Q: The target is a DUF4180 domain-containing protein from Actinomycetes, with this sequence: MSVFVNSQALRSVQDAIDLIGDASYWHQASWVAVRVEDLPAEFFVLSSGVAGEIVQKFAQYGMGLAVVGDVSSYEVSSTPFRDWVRESNRGWQLWFVADVEALEQKRRETGR
The starting design is a 76-residue minibinder: NRRYEDGELVPIIMRVKDEDGEVLAEEPFEAPDSEAYEVARRKAYRVARRLGLRLEDFYVILRVGGAVFPVGIPPQ

Co-folded model of the target and the binder:
């Protein structure tokens, strides 16, 4: 099972649904890597509900989501966001990682 | 494309936390995957009301299988 590395801006939950379908159907991927800068700003504002909706779709379709890049500024400014990153990284379907190499290493270590 | 069939019950853990990250309530439950978010929102609202919490004083983390995600609680 492979990782699909996304290069398009995700502006909405519908964009995430389309990405999941493309990664699954055209690339037979089990993980999609999305850069921090390609996610809508509201993703990082937990009260917006956008992160929950997007992550729910990835979970519903059994697609791993890796958020790639530096989220430290959000972690410093938001205890809920910092907690969410920590809890997510202890799971197996949503990860926050520095880069695609770190994603591949974590996949090997966990068997995901 | 779907990991679960519609209507299949999945195990869920909902945690209501204060702004310092302390767990104020934890509720395991089961719900259809497609309804998990909305069920969690309603449960969180009831817990917050019971505890006398204002909507800005807590947040909710939901674990569904291997995924953890926040639950948006609109101030309605």
């Amino acid at each position: 099972m492979s990782v699909f590395v996304n290069s398009q801006a995700l502006r909405s939950v519908q964009d995430a649904i389309d990405l999941i379908g493309d990664a699954s159907y055209w690339h037979q991927a089990s993980w999609v890597a999305v850069r921090v800068e390609d996610l809508p700003a509201e993703f990082f504002v937990l009260s917006s509900g956008v992160a929950g909706e997007i992550v729910q779709k990835f979970a519903q379709y059994g697609m791993g989501l890796a958020v790639v890049g530096d989220v430290s500024s959000y972690e410093v400014s938001s205890t809920p966001f910092r907690d969410w990153v920590r809890e997510s990284n202890r799971g197996w379907q949503l990860w926050f990682v520095a880069d695609v190499e770190a994603l591949e290493q974590k996949r090997r270590e966990t068997g995901r | 494309n779907r990991r679960y069939e519609d209507g299949e019950l999945v195990p869920i853990i909902m945690r209501v936390k204060d702004e310092d990250g302390e767990v104020l309530a934890e509720e395991p439950f089961e719900a259809p995957d497609s309804e998990a978010y909305e069920v969690a929102r309603r449960k969180a609202y009831r817990v917050a009301r019971r505890l006398g919490l204002r909507l800005e004083d807590f947040y909710v983390i939901l674990r569904v299988g291997g995924a953890v995600f926040p639950v948006g609680i609109p101030p309605q």
How does it sit on the target?

A: Its fourth strand lies against the target's helices, with Val68, Phe69 and Pro70 covering a patch that includes target Leu46, Gly52, Val55 and Trp84. Binder Ile61 also meets that tryptophan, while binder Lys17 and Tyr59 engage target Asp83. All structures and binding effects here are predicted, not measured.

Q: Taking the binder's mutations in turn, is the interaction likely to be reinforced by glycine 65 to serine?

A: No, it is predicted to stay as is. Either loop residue only grazes target Trp92. The starting design remains the baseline, the best so far against which each trial is compared.

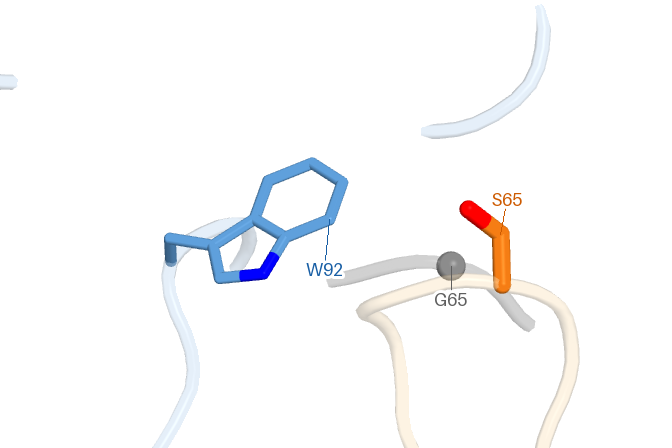
Glycine 65 to serine near target Trp92, with the old side chain gray, the new one orange and target residues blue. Here and below, any dashes link polar atoms that lie close in one sampled model; only those that persist from model to model count as bonds in the text.

Q: Briefly: arginine 3 to histidine and binding?

A: No appreciable effect is predicted. Histidine still rests on target Gly62 but gives up target Trp92 and a backbone hydrogen bond with target Gln60, apparently at little cost.

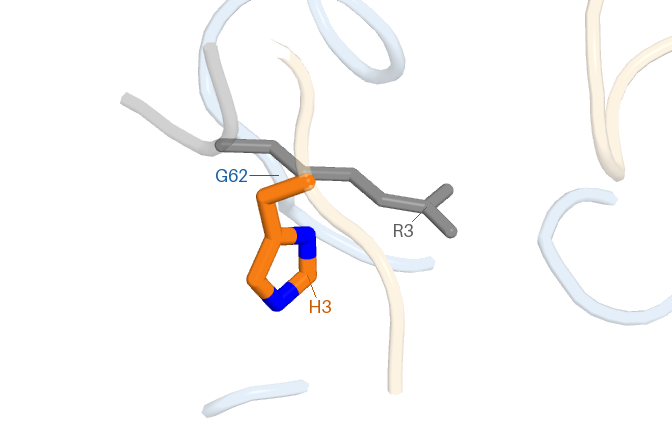
Arginine 3 to histidine near target Gly62, with the old binder overlaid on the new pose.

Q: Is binding preserved with arginine 2 to valine plus arginine 63 to tyrosine?

A: Yes, essentially preserved in the prediction. Position 2 trades target Tyr61 for Trp92, and the new tyrosine packs against and hydrogen-bonds to target Glu87. With no net advantage, neither is kept.

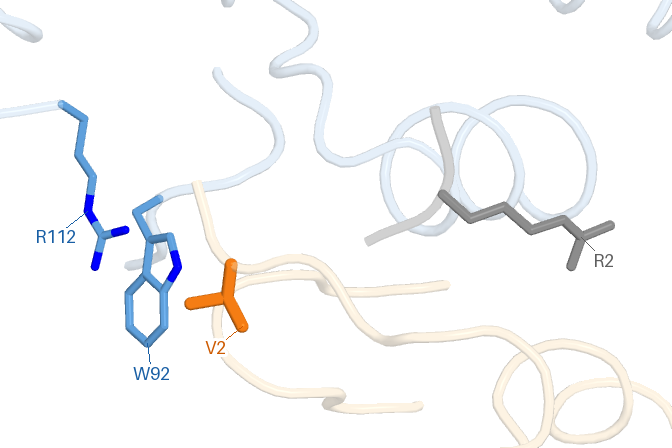
Arginine 2 to valine near target Trp92 and Arg112, with the old binder overlaid on the new pose.

Q: Is it true that arginine 2 to valine alone would leave binding unaffected?

A: Yes, computed binding is essentially unaffected. The loop residue again swaps target Tyr61 for Trp92, seemingly an even exchange of aromatic partners.

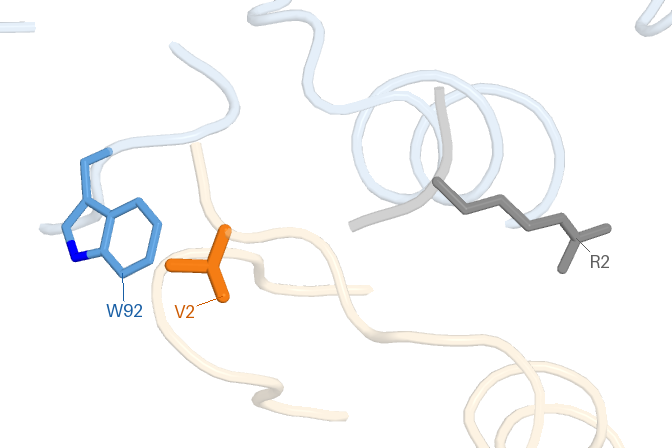
Arginine 2 to valine beside target Trp92, with the old binder overlaid on the new pose.

Q: What happens to binding when the binder carries isoleucine 61 to leucine?

A: Predicted binding improves greatly, and this becomes the baseline. Both side chains reach target Trp84 from the third strand, but now binder Val68 packs against it too. Leucine branches farther from the backbone, which may let the two strands fit more closely around the ring.

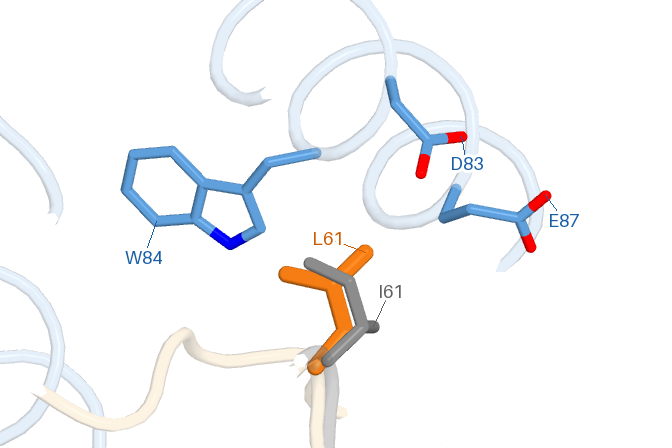
Isoleucine 61 to leucine among target Asp83, Trp84 and Glu87.

Q: I'm curious whether arginine 63 to asparagine leaves the target bound more firmly than the baseline does.

A: No, far less firmly, by prediction. Neither residue has a steady target contact here, but binder Gly66 loses its backbone hydrogen bonds with target Trp92 and Gln93. Asparagine may support the strand leading into that loop less well than arginine or the tyrosine tolerated earlier.

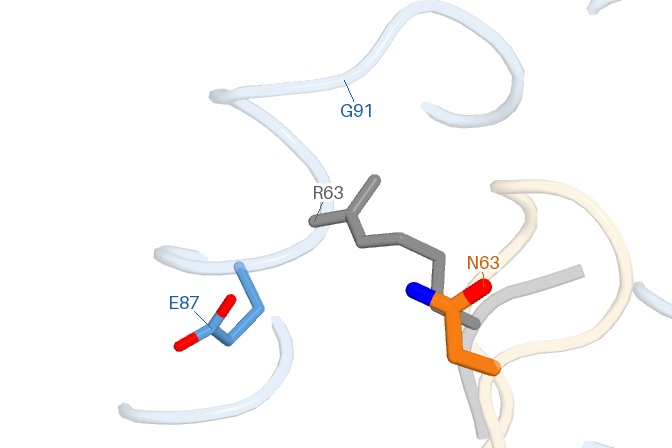
Arginine 63 to asparagine near target Glu87 and Gly91.

Q: Is the interaction likely to be reinforced by arginine 2 to histidine with isoleucine 73 to alanine?

A: No, it is expected to stay about the same, so neither is adopted. Histidine lets go of target Tyr61, while alanine gains a backbone hydrogen bond with target Ser47. This trial cannot separate their effects.

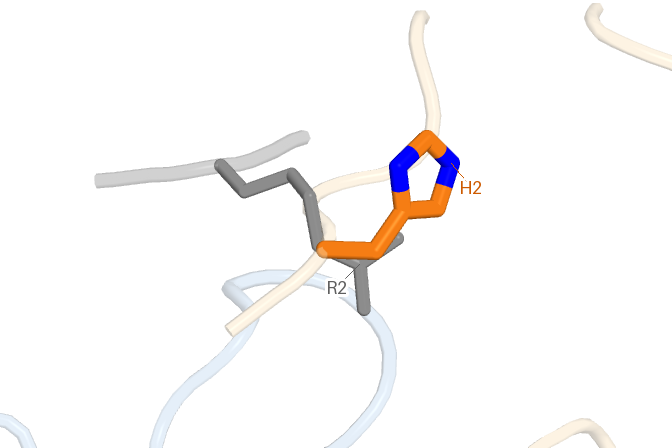
Arginine 2 to histidine, with the old binder overlaid on the new pose and no target residue close enough to draw.

Q: Briefly: tyrosine 37 to phenylalanine and binding?

A: It improves predicted binding and joins Leu61 in the baseline. On the binder's first helix, tyrosine rests on target Gly52, whereas phenylalanine also reaches target Glu53 and Gln56. Removing the hydroxyl may let the ring settle against that helix without burying a polar group.

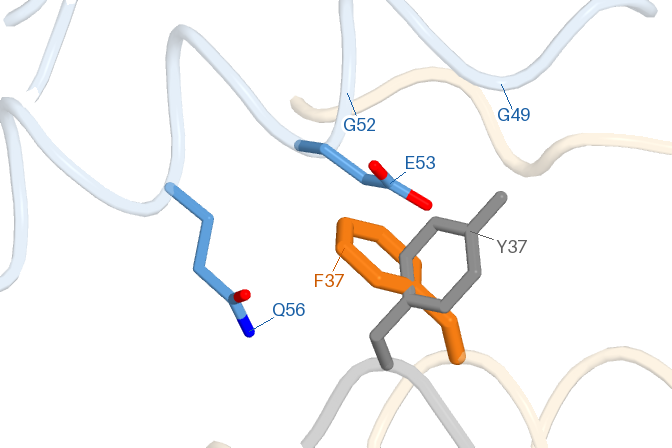
Tyrosine 37 to phenylalanine beside target Gly49, Gly52, Glu53 and Gln56.

Q: Is binding preserved in the lysine 17 to tyrosine variant?

A: No, it is predicted to be sharply reduced. Lysine, on the first strand, lies against target Asp83 and forms a salt bridge with it. Uncharged tyrosine finds no lasting contact, suggesting that the charge pairing matters.

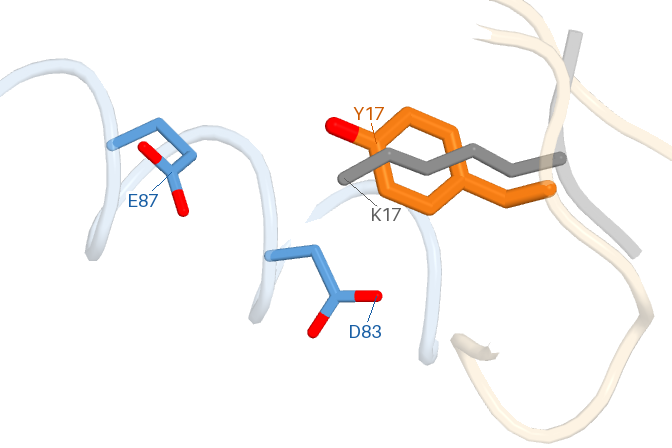
Lysine 17 to tyrosine near target Asp83 and Glu87.

Q: Is it true that valine 68 to leucine with proline 70 to phenylalanine would leave binding unaffected?

A: No, computed binding drops steeply. In the baseline, valine meets target Trp84 and Glu87, and proline nestles among target Leu46, Ala51, Gly52 and Trp84. Larger side chains may overcrowd this patch, but the variant cannot be placed reliably, so its contacts are unknown and neither mutation can be singled out.

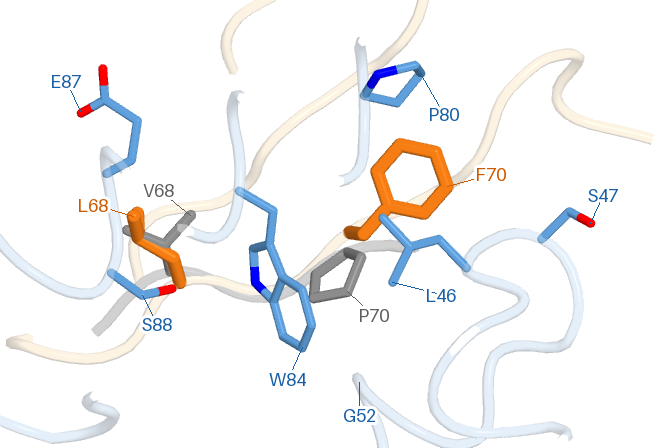
Valine 68 to leucine and proline 70 to phenylalanine, with target residues including Leu46, Gly52, Trp84 and Glu87.

Q: What happens to binding with isoleucine 73 to alanine alone?

A: It deteriorates greatly in the prediction. The loop keeps its backbone hydrogen bond with target Ser47, although binder Phe37 loses target Glu53. The contacts do not readily explain so large a drop, especially as this mutation is tolerated alongside histidine 2 on an earlier baseline.

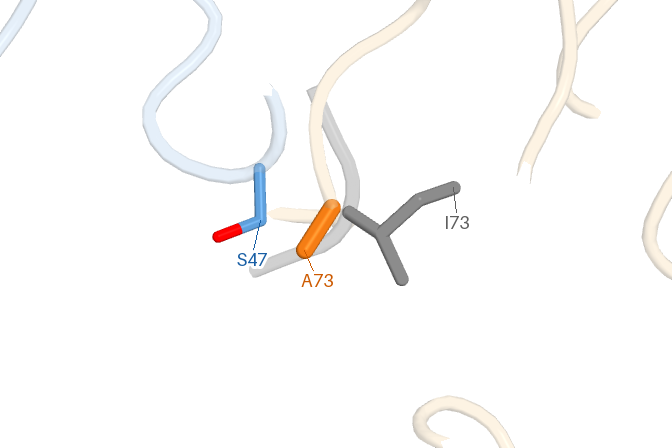
Isoleucine 73 to alanine beside target Ser47.

Q: I'm curious whether valine 68 to tryptophan holds the target more firmly than the baseline does.

A: No, the modelled hold is much weaker. The backbone hydrogen bond to target Trp84 survives, but packing against that residue goes. Binder Arg63 also loses a salt bridge to target Glu87, and binder Gly66 a backbone bond with target Gln93. The bulky ring probably displaces its neighbors.

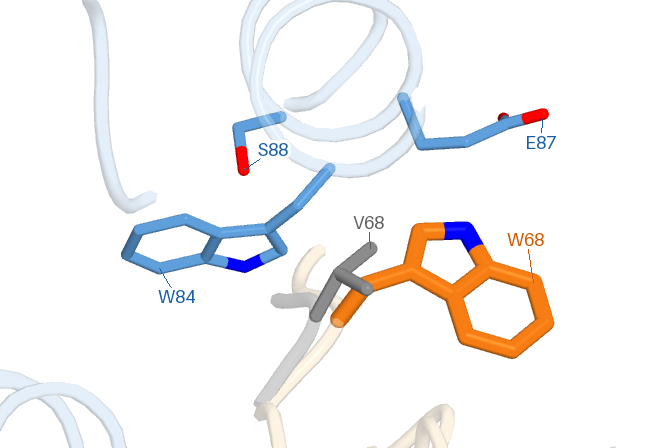
Valine 68 to tryptophan among target Trp84, Glu87 and Ser88.

Q: Is the interaction likely to be reinforced by glutamate 19 to methionine with aspartate 33 to leucine?

A: Yes, it is predicted to be reinforced, and both enter the baseline. Loop position 19 keeps its backbone hydrogen bond to target Thr79 and adds packing on target Pro80. Helix position 33 keeps its contacts with target Gln56 and Gln60 and now also packs against the former. Nonpolar side chains may suit these surfaces better than carboxylates, though either mutation could account for the gain.

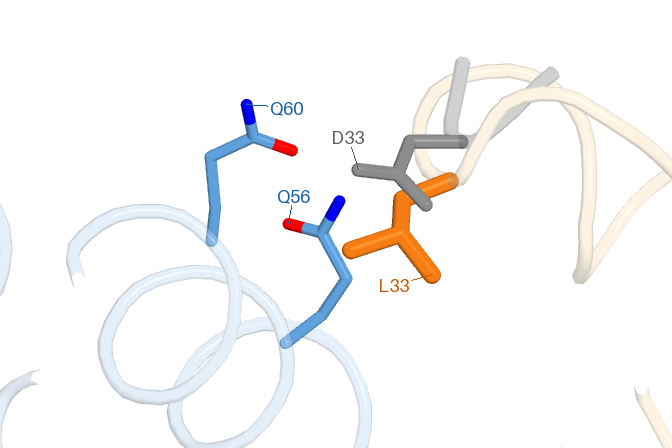
Aspartate 33 to leucine beside target Gln56 and Gln60.

Q: Briefly: valine 71 to methionine plus isoleucine 73 to alanine, and binding?

A: No real effect is computed, so the baseline stands. Methionine, like valine, only brushes target Leu46. Alanine keeps the backbone bond with target Ser47 and also packs against it. The cost of this alanine seems to depend on the surrounding sequence.

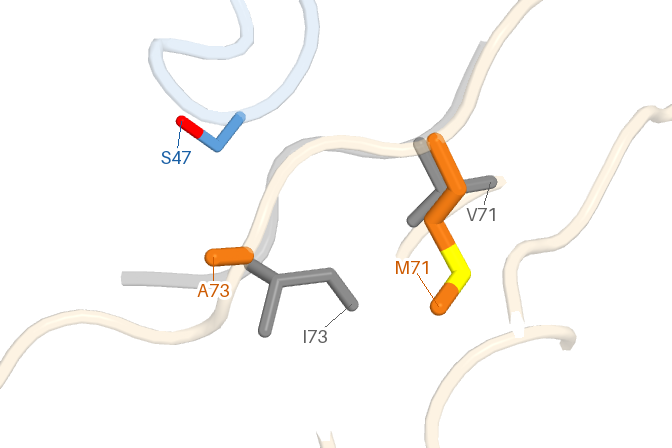
Valine 71 to methionine and isoleucine 73 to alanine, with target Ser47.

Q: Is binding preserved in the phenylalanine 37 to leucine variant?

A: Yes, predicted binding is essentially preserved. Leucine covers target Gly52 and Glu53, though not Gln56, so an aromatic ring seems optional. The baseline keeps phenylalanine.

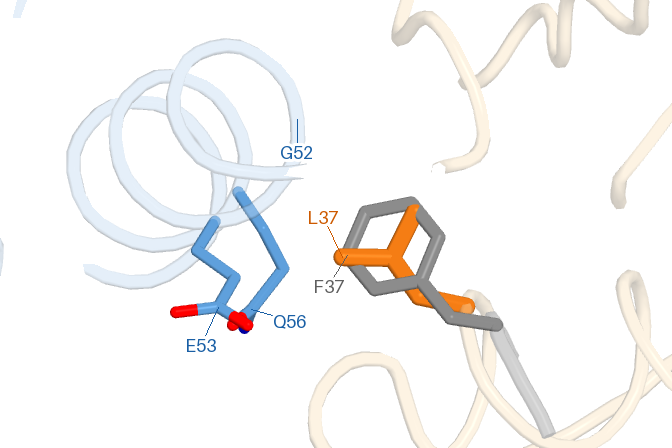
Phenylalanine 37 to leucine beside target Gly52, Glu53 and Gln56.

Q: Is it true that glycine 21 to alanine would leave binding unaffected?

A: Yes, little change is expected. Glycine skims target Thr79, while alanine rests on target Asp83. This small loop contact apparently adds too little to matter.

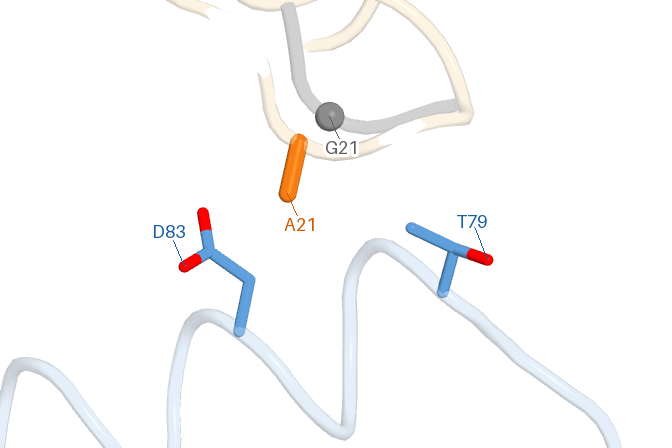
Glycine 21 to alanine near target Thr79 and Asp83.

Q: What happens to binding with glycine 72 to tyrosine?

A: Modelled binding stays level. Glycine lightly touches target residues Leu46 to Gly49. Tyrosine leans on target Ser47, but binder Ile73 loses its backbone bond to that serine, perhaps cancelling any gain.

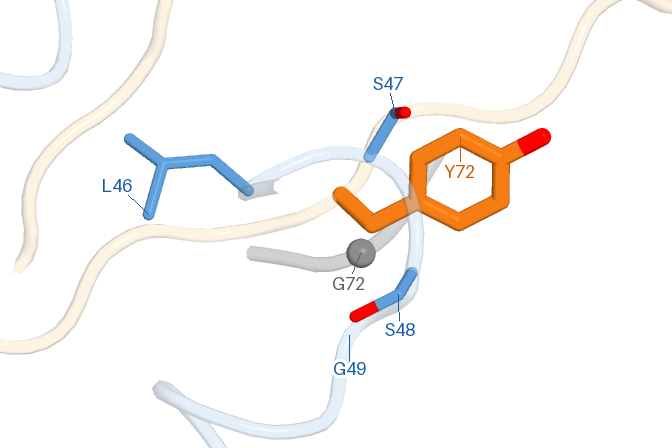
Glycine 72 to tyrosine along target Leu46, Ser47, Ser48 and Gly49.

Q: I'm curious whether arginine 3 to glutamate with leucine 33 to asparagine leaves the target bound more firmly.

A: No, far less firmly, according to the prediction. Position 3 loses its packing on target Tyr61, and position 33 its hold on target Gln56 and Gln60. Binder Tyr4 also loses a backbone bond with target Gln60. This whole edge seems to loosen, and either mutation could be responsible.

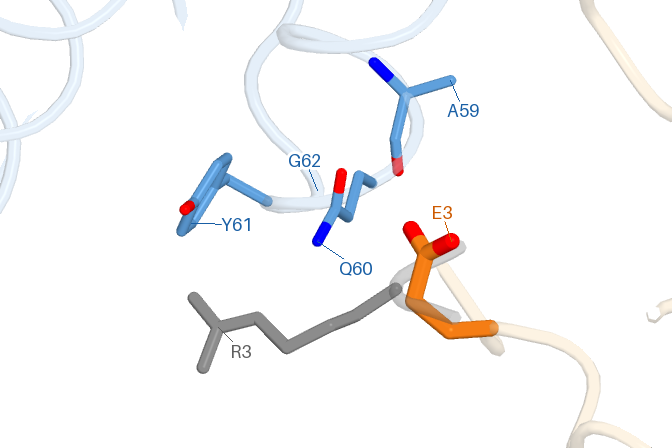
Arginine 3 to glutamate near target Ala59, Gln60, Tyr61 and Gly62.

Q: Is the interaction likely to be reinforced by arginine 2 to valine on the present baseline?

A: No, it is predicted to remain much the same. Arginine now makes only glancing contacts, and valine settles against target Trp92 without evident benefit.

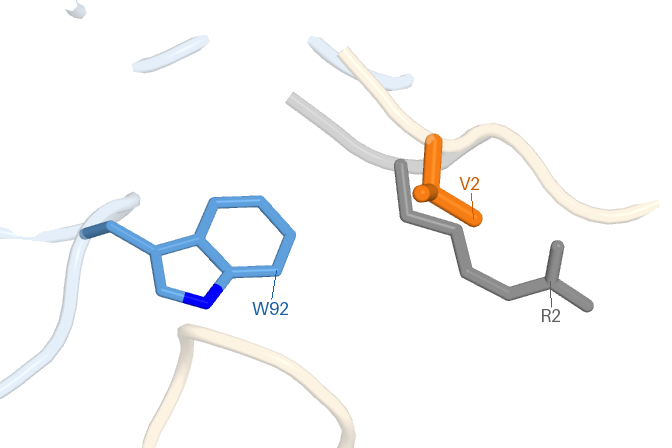
Arginine 2 to valine beside target Trp92.

Q: Which design comes out best overall?

A: The one carrying isoleucine 61 to leucine, tyrosine 37 to phenylalanine, glutamate 19 to methionine and aspartate 33 to leucine. It is predicted to bind far better than the start, with a confidently modelled interface. Its sequence is: NRRYEDGELVPIIMRVKDMDGEVLAEEPFEAPLSEAFEVARRKAYRVARRLGLRLEDFYVLLRVGGAVFPVGIPPQ

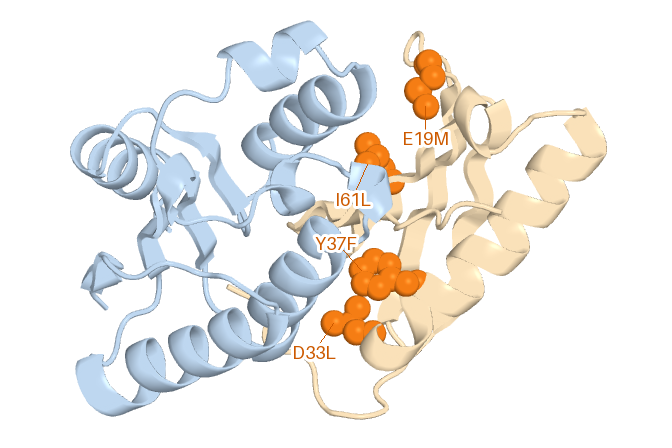
The whole final complex, with the target pale blue, the binder pale orange and side chains that differ from the start as orange spheres.

Q: What does this target want from a binder?

A: The predictions favor a closely fitted nonpolar center. Binder Leu61, Val68 and Pro70 surround target Trp84, while binder Phe69 lies on target Val55, Gln56 and Ala59. Binder position 37 does well with phenylalanine or leucine over target Gly52.

Around that center, they favor a positively charged Lys17 on the binder facing target Asp83, which binder Tyr59 also hydrogen-bonds. Binder Met19 and Leu33, favored as a pair, add packing on target Pro80 and Gln56. Backbone hydrogen bonds from binder Tyr4, Gly66 and Ile73 line the edges.

They disfavor tyrosine at binder position 17, asparagine at 63, tryptophan at 68, enlarging 68 and 70 together, and combining glutamate at 3 with asparagine at 33. Alanine at 73 is risky, and the mutations tried at loop positions 2, 21, 65 and 72 bring no predicted gain, even where they add a contact.